Editing a nanobody against a Toprim domain-containing protein

The target is a Toprim domain-containing protein from Candidatus Woesearchaeota.

Target sequence: MQAQDNKILLANPIERALKLDCAVIVEGIRDKRALKTLGFRHVFTINKPLYALAEEVASCYKQVIILTDLDAEGKRLYRRLKRELQRLGVRIEDGFRLAILRHTKIRQIEGLRSVENV

Starting nanobody, numbered sequentially along the chain: EVQLQASGGGLVQAGGSLRLSCAASRSDYVFVRMGWYRQAPGKQRELVASINLVGREDYPDSVKGRFAISRDNAENTVYLQMNSLKPEDTAVYYCNTLVLFGPDFWGQGTQVTVSS

This is the structural model for those sequences.
């Protein structure tokens, strides 16, 4: 549904997110490739239990963007990761995630870099 | 649709300079990265320079220190300053964009010829 997305409204959110240069957590390798292509440098996939991933990330980063998919399961993962990271003193930056939800119909993170159907 | 209009190429003596520019048409896209590639006859297209939305630049070793990329986000325009040109820089130079939620876009190219 690319013609109905209001993608120009993501310009400021993505610029702000890139400038943070913080850790970004995504579900899988396709999500990681999409974010790396967009310029995010510190992208982690969920490849171990959430508590262990949160400890790994918290050991090096004080601020994290959580970009699990925006469907029901991804939102559950988001809540659990946020709880674990906040317990470890990590700040969660929600600006970009909320902008995707508010201004687009994209719910799979890999779609941030998908080829437009034209 | 995004149209990329490249200009500034031409013929120059070795050691000289050229400045390329590339302007994007009006677009609903967010231009996350803009860049320049080149292709000499019989060779593969290669990256020359890129710059992302937050100003991070990338260059191959072959041009590092001689070429400088910049962008004007308000005008959706990317520039390439090429100094200390060598005959091996002779190629067609293409500008390119990476956009959020869309395909890559490519310009038509501009010829740069460096004579010895």
């Amino acid at each position: 549904m690319q013609a109905q997305d209001n993608k120009i409204l993501l310009a400021n959110p993505i610029e702000r997110a890139l400038k943070l240069d913080c850790a970004v957590i995504v579900e899988g390798i396709r999500d990681k490739r999409a974010l790396k292509t967009l310029g995010f440098r510190h992208v982690f996939t969920i490849n171990k239990p959430l508590y262990a991933l949160a400890e790994e990330v918290a050991s090096c980063y004080k601020q994290v963007i959580i970009l699990t998919d925006l469907d029901a399961e991804g939102k559950r993962l988001y809540r659990r990761l946020k709880r674990e990271l906040q317990r470890l003193g990590v700040r969660i930056e929600d600006g970009f995630r909320l902008a995707i939800l508010r201004h687009t119909k994209i719910r799979q993170i890999e779609g941030l870099r998908s080829v437009e159907n034209v | 649709e995004v149209q990329l209009q490249a200009s500034g190429g031409g013929l120059v003596q070795a050691g000289g300079s050229l400045r390329l520019s590339c302007a994007a048409s009006r677009s609903d896209y967010v231009f996350v990265r803009m860049g320049w590639y080149r292709q000499a006859p019989g060779k593969q297209r290669e990256l020359v320079a890129s710059i992302n939305l937050v100003g991070r630049e990338d260059y191959p070793d072959s041009v590092k220190g001689r070429f400088a990329i910049s962008r004007d986000n308000a005008e959706n325009t990317v520039y390439l300053q090429m100094n200390s040109l060598k005959p091996e820089d002779t190629a067609v130079y293409y500008c390119n964009t990476l956009v959020l939620f869309g395909p890559d876009f490519w310009g038509q190219g501009t010829q740069v010829t460096v004579s010895s």

All structures and binding outcomes here are predictions from modeled complexes, not measurements.

The first variant combines p.Leu98Pro and p.Asp104Ala in the nanobody's CDR3. Leu98 rests against target Thr37 and Arg113, and Asp104 forms a salt bridge with that arginine. When these edits are applied, predicted contact with the target weakens sharply relative to the starting design, and no reliable binding arrangement emerges. Proline restricts the backbone and alanine cannot form the salt bridge, so either could be responsible.

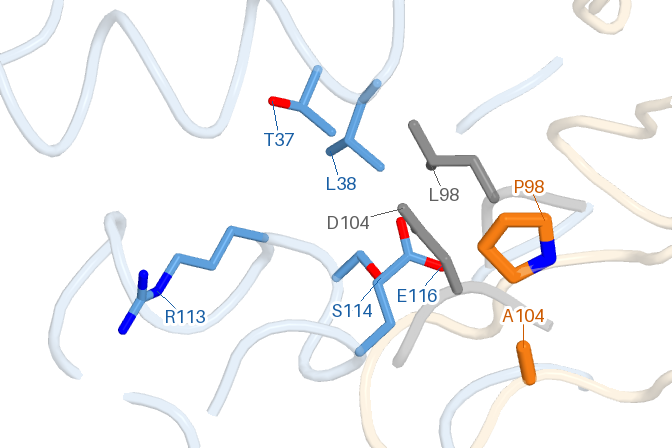
p.Leu98Pro and p.Asp104Ala near target Thr37, Arg113 and Glu116, with old side chains in gray, new ones in orange and target residues in blue. Dashes in these pictures mark polar contacts in a single prediction; the discussion ignores those that don't recur across predictions.

In CDR2, p.Leu53Pro replaces a leucine that lies against target Glu15. Against the starting design, still the best so far, the prediction is much worse, and the nanobody has no clear placement. Proline probably both shortens the side chain's reach and distorts the loop.

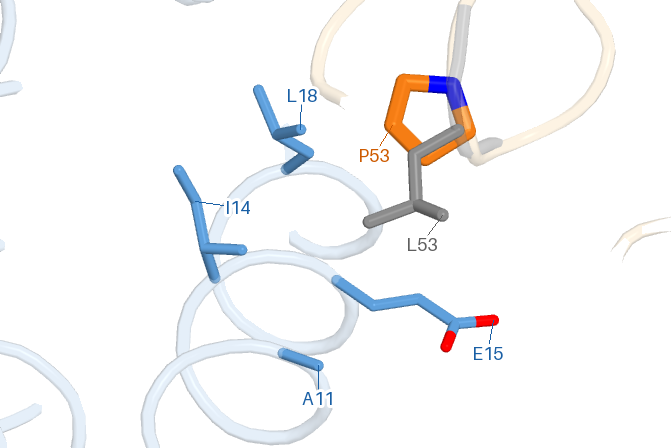
p.Leu53Pro laid onto the earlier design's pose, near target Ile14, Glu15 and Leu18.

Next come p.Tyr29Ile and p.Leu100Phe together. Tyr29 in CDR1 touches target Lys7, while Leu100 in CDR3 sits in a hydrophobic patch of target Leu10, Ile14, Leu38 and Leu112. The modeling suggests that the pair greatly loosens binding, leaving the complex uncertain. Phenylalanine may be too bulky for the patch, though losing the tyrosine could matter as much.

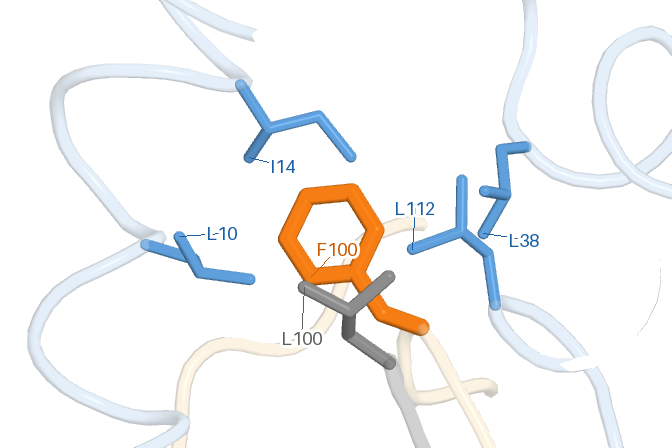
p.Leu100Phe laid onto the earlier design's pose, among target Leu10, Ile14, Leu38 and Leu112.

With p.Leu53Trp, the leucine beside target Glu15 becomes the largest aromatic residue. Contact with the target should weaken considerably, and the model finds no dependable fit. There may be too little room for an indole ring against this target helix.

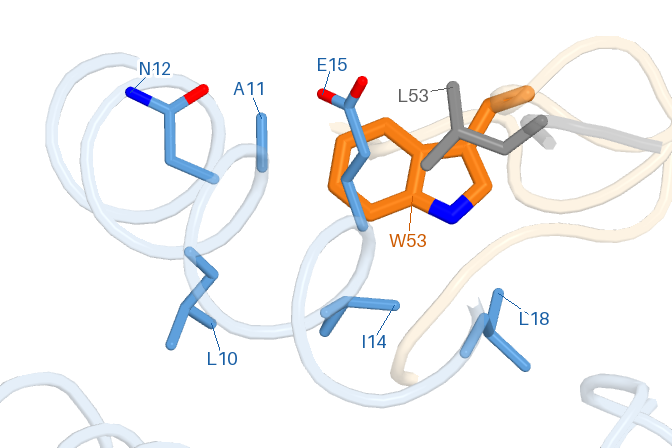
p.Leu53Trp near target Ala11, Ile14, Glu15 and Leu18.

The edit p.Leu53Phe puts a smaller ring at the same contact with target Glu15. It comes out far behind the best design so far in the prediction, without a settled pose. Since phenylalanine is also hydrophobic, the likely issue is shape: a flat, rigid ring cannot copy leucine's branched tip.

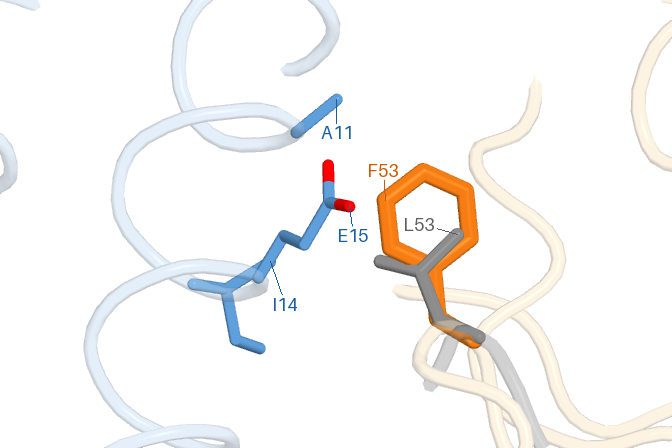
p.Leu53Phe beside target Ala11, Ile14 and Glu15.

Another variant pairs p.Phe31Leu with p.Leu98Pro. Phe31 in CDR1 has no consistent contact with the target, whereas Leu98 meets target Thr37 and Arg113. The modeling points to much looser binding and no trustworthy arrangement. Both variants containing Pro98 fare badly, which casts suspicion on it, but neither tests it alone.

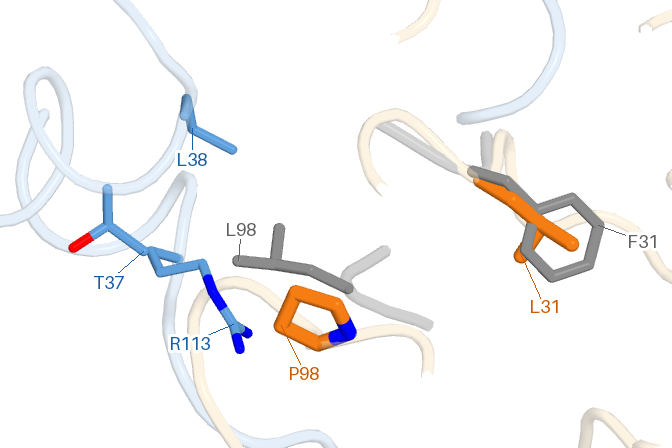
p.Phe31Leu and p.Leu98Pro laid onto the earlier design's pose, with target Thr37, Leu38 and Arg113.

The edit p.Leu100Gly removes the side chain nestled among target Leu10, Ile14, Leu38 and Leu112. With it applied, predicted binding falls steeply and the nanobody's position becomes uncertain. Glycine presumably leaves the hydrophobic patch unfilled while making CDR3 floppier.

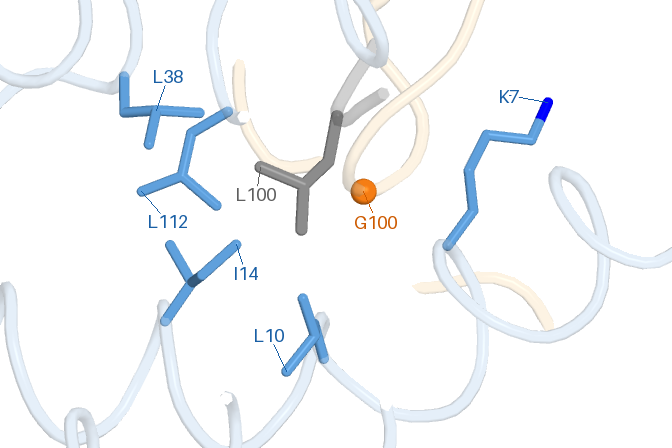
p.Leu100Gly with target Leu10, Ile14, Leu38 and Leu112.

Next door, p.Val99Lys changes a CDR3 valine that makes no lasting contact with the target. The computed result is much worse than the best design so far, with no convincing pose. The contacts do not explain this, although the valine may help hold the loop in shape.

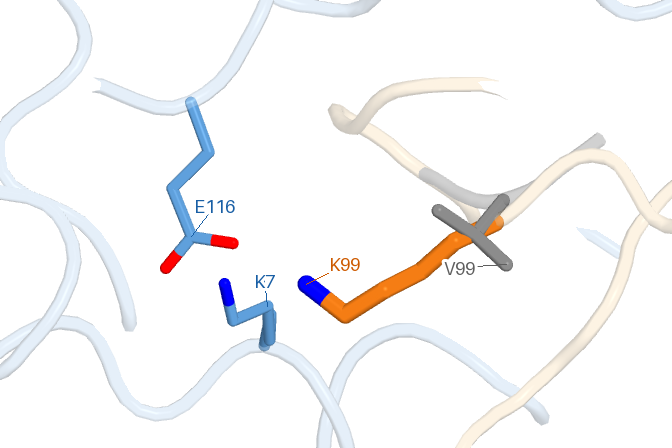
p.Val99Lys laid onto the earlier design's pose, with target Lys7 and Glu116.

Further along CDR3 is p.Phe101Met. Phe101 lies against target Lys7, Leu10, Thr104, Ile106 and Leu112, and its backbone hydrogen-bonds to that of Leu112. The modeled complex suggests that this edit tightens binding greatly, making the variant the best design so far. Met101 keeps the hydrogen bond and the same neighbors except target Leu10, so added contacts do not account for the gain. A flexible hydrophobic chain may simply fit with less strain than a ring. Met101 is carried forward.

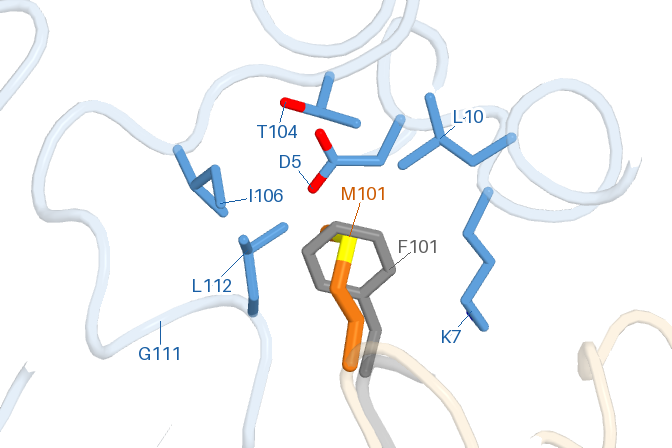
p.Phe101Met among target Lys7, Leu10, Thr104, Ile106 and Leu112.

On that background, p.Leu98Ile is combined with p.Met101His. Leu98 contacts target Thr37 and Arg113, and Met101 contacts target Lys7, Thr104, Ile106 and Leu112. When both edits are applied, contact should weaken markedly, and no firm pose is found. Histidine brings a polar ring into largely hydrophobic surroundings, while isoleucine branches closer to the backbone than leucine. Their effects cannot be separated.

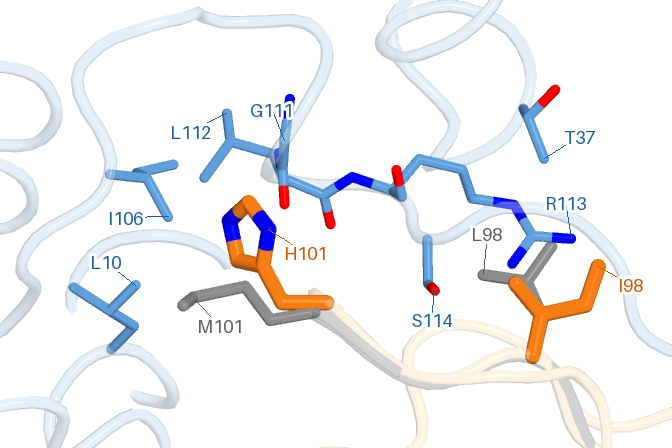
p.Leu98Ile and p.Met101His laid onto the earlier design's pose, near target Thr37, Ile106, Leu112 and Arg113.

The pair p.Tyr29Phe and p.Val32Ile alters CDR1, where Tyr29 touches target Lys7 and Val32 touches target Leu38. The prediction puts it far below the best design so far, with an unresolved binding arrangement. One edit removes only a hydroxyl and the other adds only a carbon, and the contacts offer no clear reason for so large a drop.

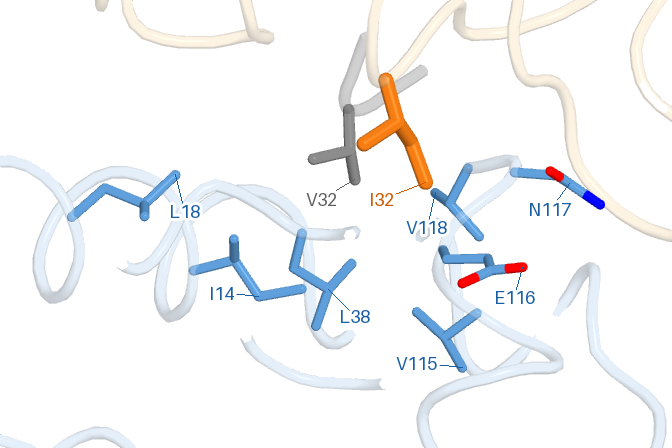
p.Val32Ile near target Ile14, Leu18 and Leu38.

By itself, p.Val32Tyr swaps the small side chain against target Leu38 for a large aromatic one. The modeling suggests far looser binding and cannot place the nanobody reliably. Crowding is a plausible cause if this space only accommodates something of valine's size.

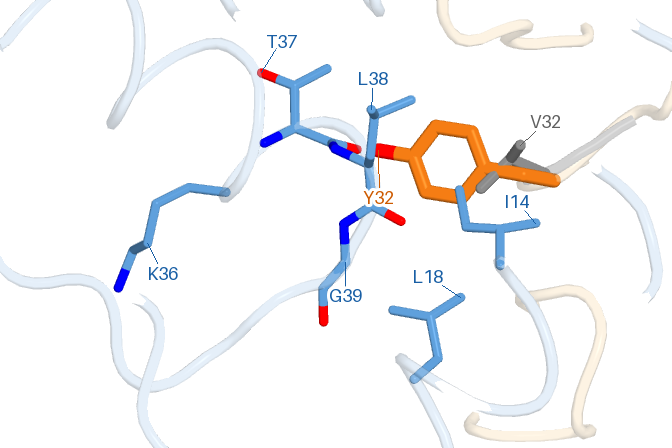
p.Val32Tyr laid onto the earlier design's pose, near target Thr37, Leu38 and Gly39.

The edits p.Leu98Lys and p.Leu100Asp put charges into CDR3. Leu98 sits by target Thr37 and Arg113, and Leu100 now rests on target Leu10, Leu38 and Leu112. With both applied, contact is expected to weaken drastically, and the pose is ill defined. Aspartate would be costly to bury among leucines, and lysine could repel the arginine, so both are suspects.

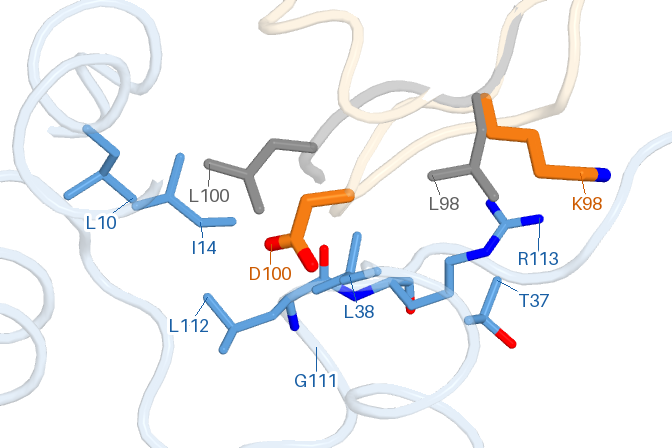
p.Leu98Lys and p.Leu100Asp laid onto the earlier design's pose, near target Leu10, Leu38, Leu112 and Arg113.

The next variant has p.Phe31Tyr and p.Asp104Ser. Phe31 makes no steady contact with the target, and Asp104 holds the salt bridge to target Arg113. The predicted result is better, so this becomes the best design so far and both edits are kept. Tyr31 still has no regular target partner. Ser104 gives up the salt bridge, but hydrogen-bonds backbone to backbone with target Val115 and also bonds to the backbone of target Asn117.

The surrounding interface shifts too. Nanobody Arg33 gains a salt bridge to target Glu116, Leu53 moves from target Glu15 to Ile14, Leu98 trades target Thr37 for Ser114, and Tyr29 loses its contact with target Lys7. A small polar residue may let the target's C-terminal stretch lie closer along CDR3, but neither edit is tested alone, so the credit belongs to the pair.

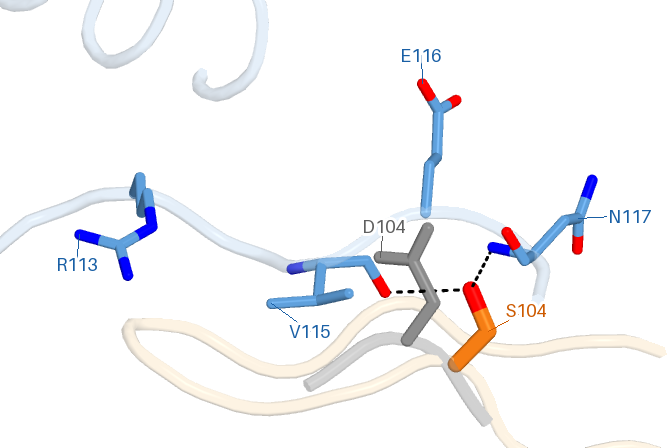
p.Asp104Ser with target Arg113, Val115, Glu116 and Asn117.

From there, p.Ser27Ile is paired with p.Met101Tyr. Ser27 in CDR1 only grazes target Ile8. Met101 now lies against target Lys7 and Leu112, with its backbone hydrogen-bonded to target Ser114. The modeling indicates a large loss of binding and no dependable pose. A ring at 101 being unfavorable would fit the phenylalanine and histidine results, although Ile27 could also contribute.

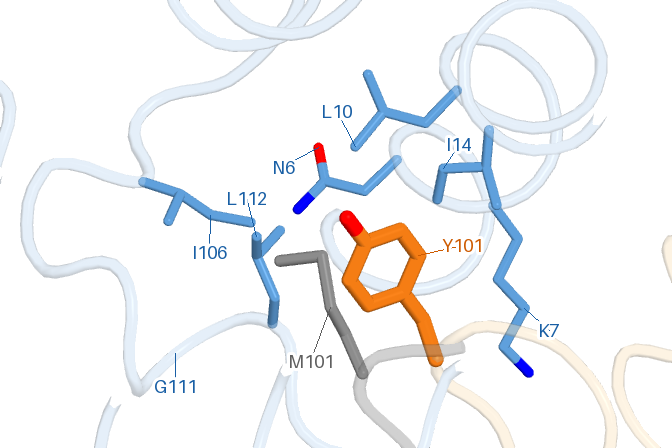
p.Met101Tyr near target Lys7, Leu10, Ile106 and Leu112.

Applied alone, p.Tyr29Phe takes the hydroxyl off a residue that now just brushes target Ile8. Predicted contact weakens severely, and the nanobody's placement is unclear. So faint a contact does not explain the result, and the hydroxyl may instead support CDR1 itself. This edit could therefore also account for the earlier drop when it accompanied p.Val32Ile.

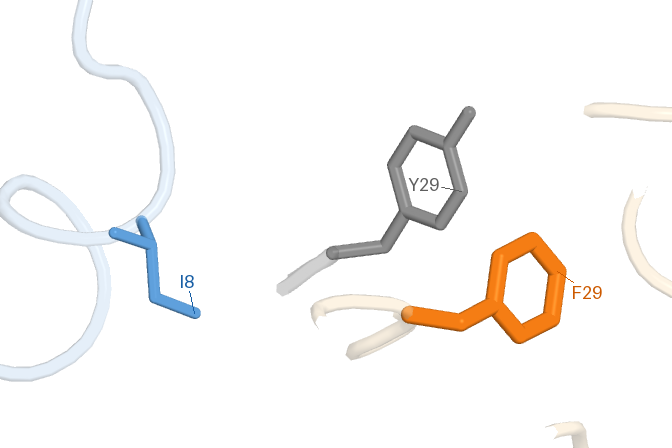
p.Tyr29Phe laid onto the earlier design's pose, with target Ile8.

The edit p.Leu100His replaces the leucine now tucked against target Leu10, Ile14 and Leu38. Compared with the best design so far, the computed outcome is far worse, with no well-defined complex. Histidine's polar nitrogens would probably lose their water here without finding good hydrogen-bond partners.

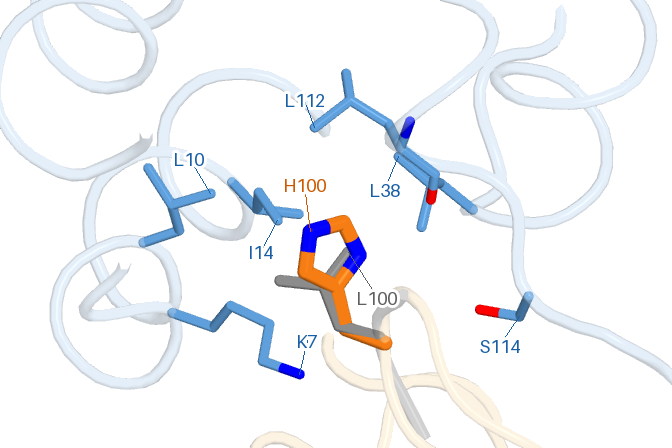
p.Leu100His laid onto the earlier design's pose, among target Leu10, Ile14, Leu38 and Leu112.

Together, p.Leu53Tyr and p.Leu100Ser change both leucines that touch target Ile14, with Leu100 also reaching target Leu10 and Leu38. The modeling suggests much looser binding and an uncertain pose. Either edit could suffice, given how rings fare at 53 and how small or polar residues fare at 100.

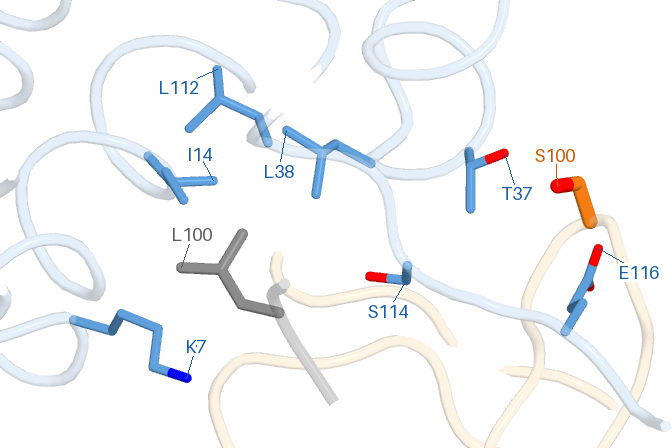
p.Leu100Ser laid onto the earlier design's pose, near target Ile14, Leu38 and Leu112.

The edit p.Ser104Glu puts an acid in place of the serine that hydrogen-bonds to the backbone of target Val115 and Asn117. When it is applied, contact should weaken, though less dramatically than in the other setbacks. Glu104 only skims target Arg113 and Asn117, and the serine's hydrogen bonds are gone. The nanobody also loses the Arg33 salt bridge to target Glu116, Leu98's contact with target Ser114 and Leu53's with target Ile14. Leu53 returns to target Glu15, while Met101 touches target Thr104 and makes a backbone hydrogen bond to target Lys7. This partial reversal of the earlier shift supports the inference that a small, neutral residue at 104 favors the closer fit.

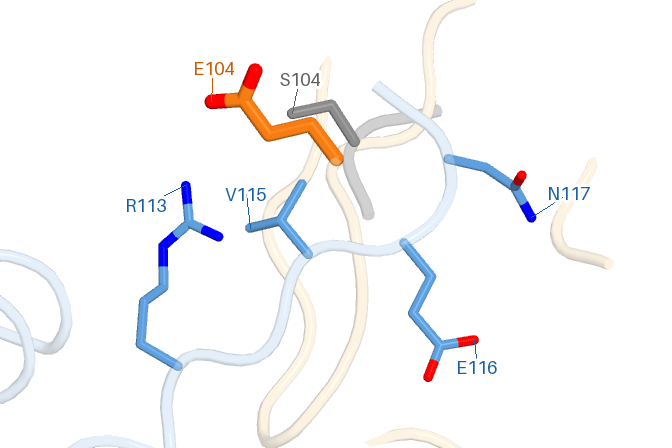
p.Ser104Glu with target Arg113, Val115, Glu116 and Asn117.

The best design overall carries p.Phe31Tyr, p.Phe101Met and p.Asp104Ser. It is predicted to bind far better than the starting nanobody, with a confidently modeled interface.

Final sequence: EVQLQASGGGLVQAGGSLRLSCAASRSDYVYVRMGWYRQAPGKQRELVASINLVGREDYPDSVKGRFAISRDNAENTVYLQMNSLKPEDTAVYYCNTLVLMGPSFWGQGTQVTVSS

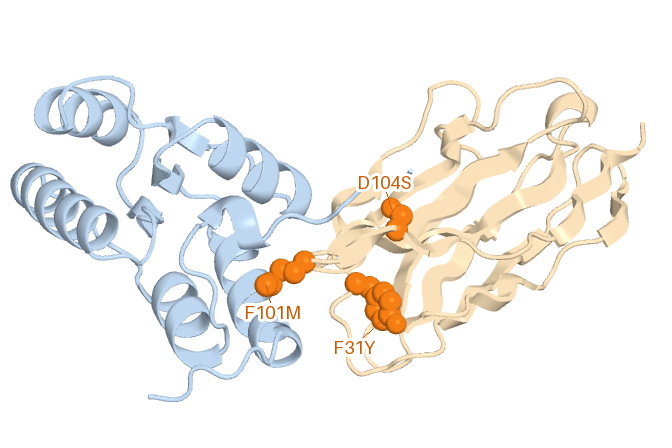
The final complex, with the target in pale blue, the nanobody in pale orange and the side chains that differ from the start as orange spheres.

For this target, the predictions favor non-aromatic hydrophobic side chains at the center of the interface. Nanobody Leu100 covers target Leu10, Ile14 and Leu38, flanked by Leu53 on Ile14 and compact Val32 on Leu38, while flexible Met101 lies against target Lys7 and Leu112. Nanobody Val30 and Val54, never edited, add contacts along the target helix from Ile8 to Lys19.

Along the target's C-terminal stretch, the predictions favor backbone hydrogen bonding. Nanobody Val99 and Met101 bond to target Ser114, Gly102 to target Val115, and the small, polar Ser104 to target Val115 and Asn117. Leu98 rests on target Ser114 and Glu116, and Arg33 supplies a salt bridge to the latter.

The models disfavor rings at nanobody positions 32, 53 and 101, proline at 53, glycine or polar residues at 100, and glutamate at 104. Leu98 is best kept, although its replacements are only tested in pairs. So are Tyr29 and Val99, which show that a side chain with little target contact can still be costly to change.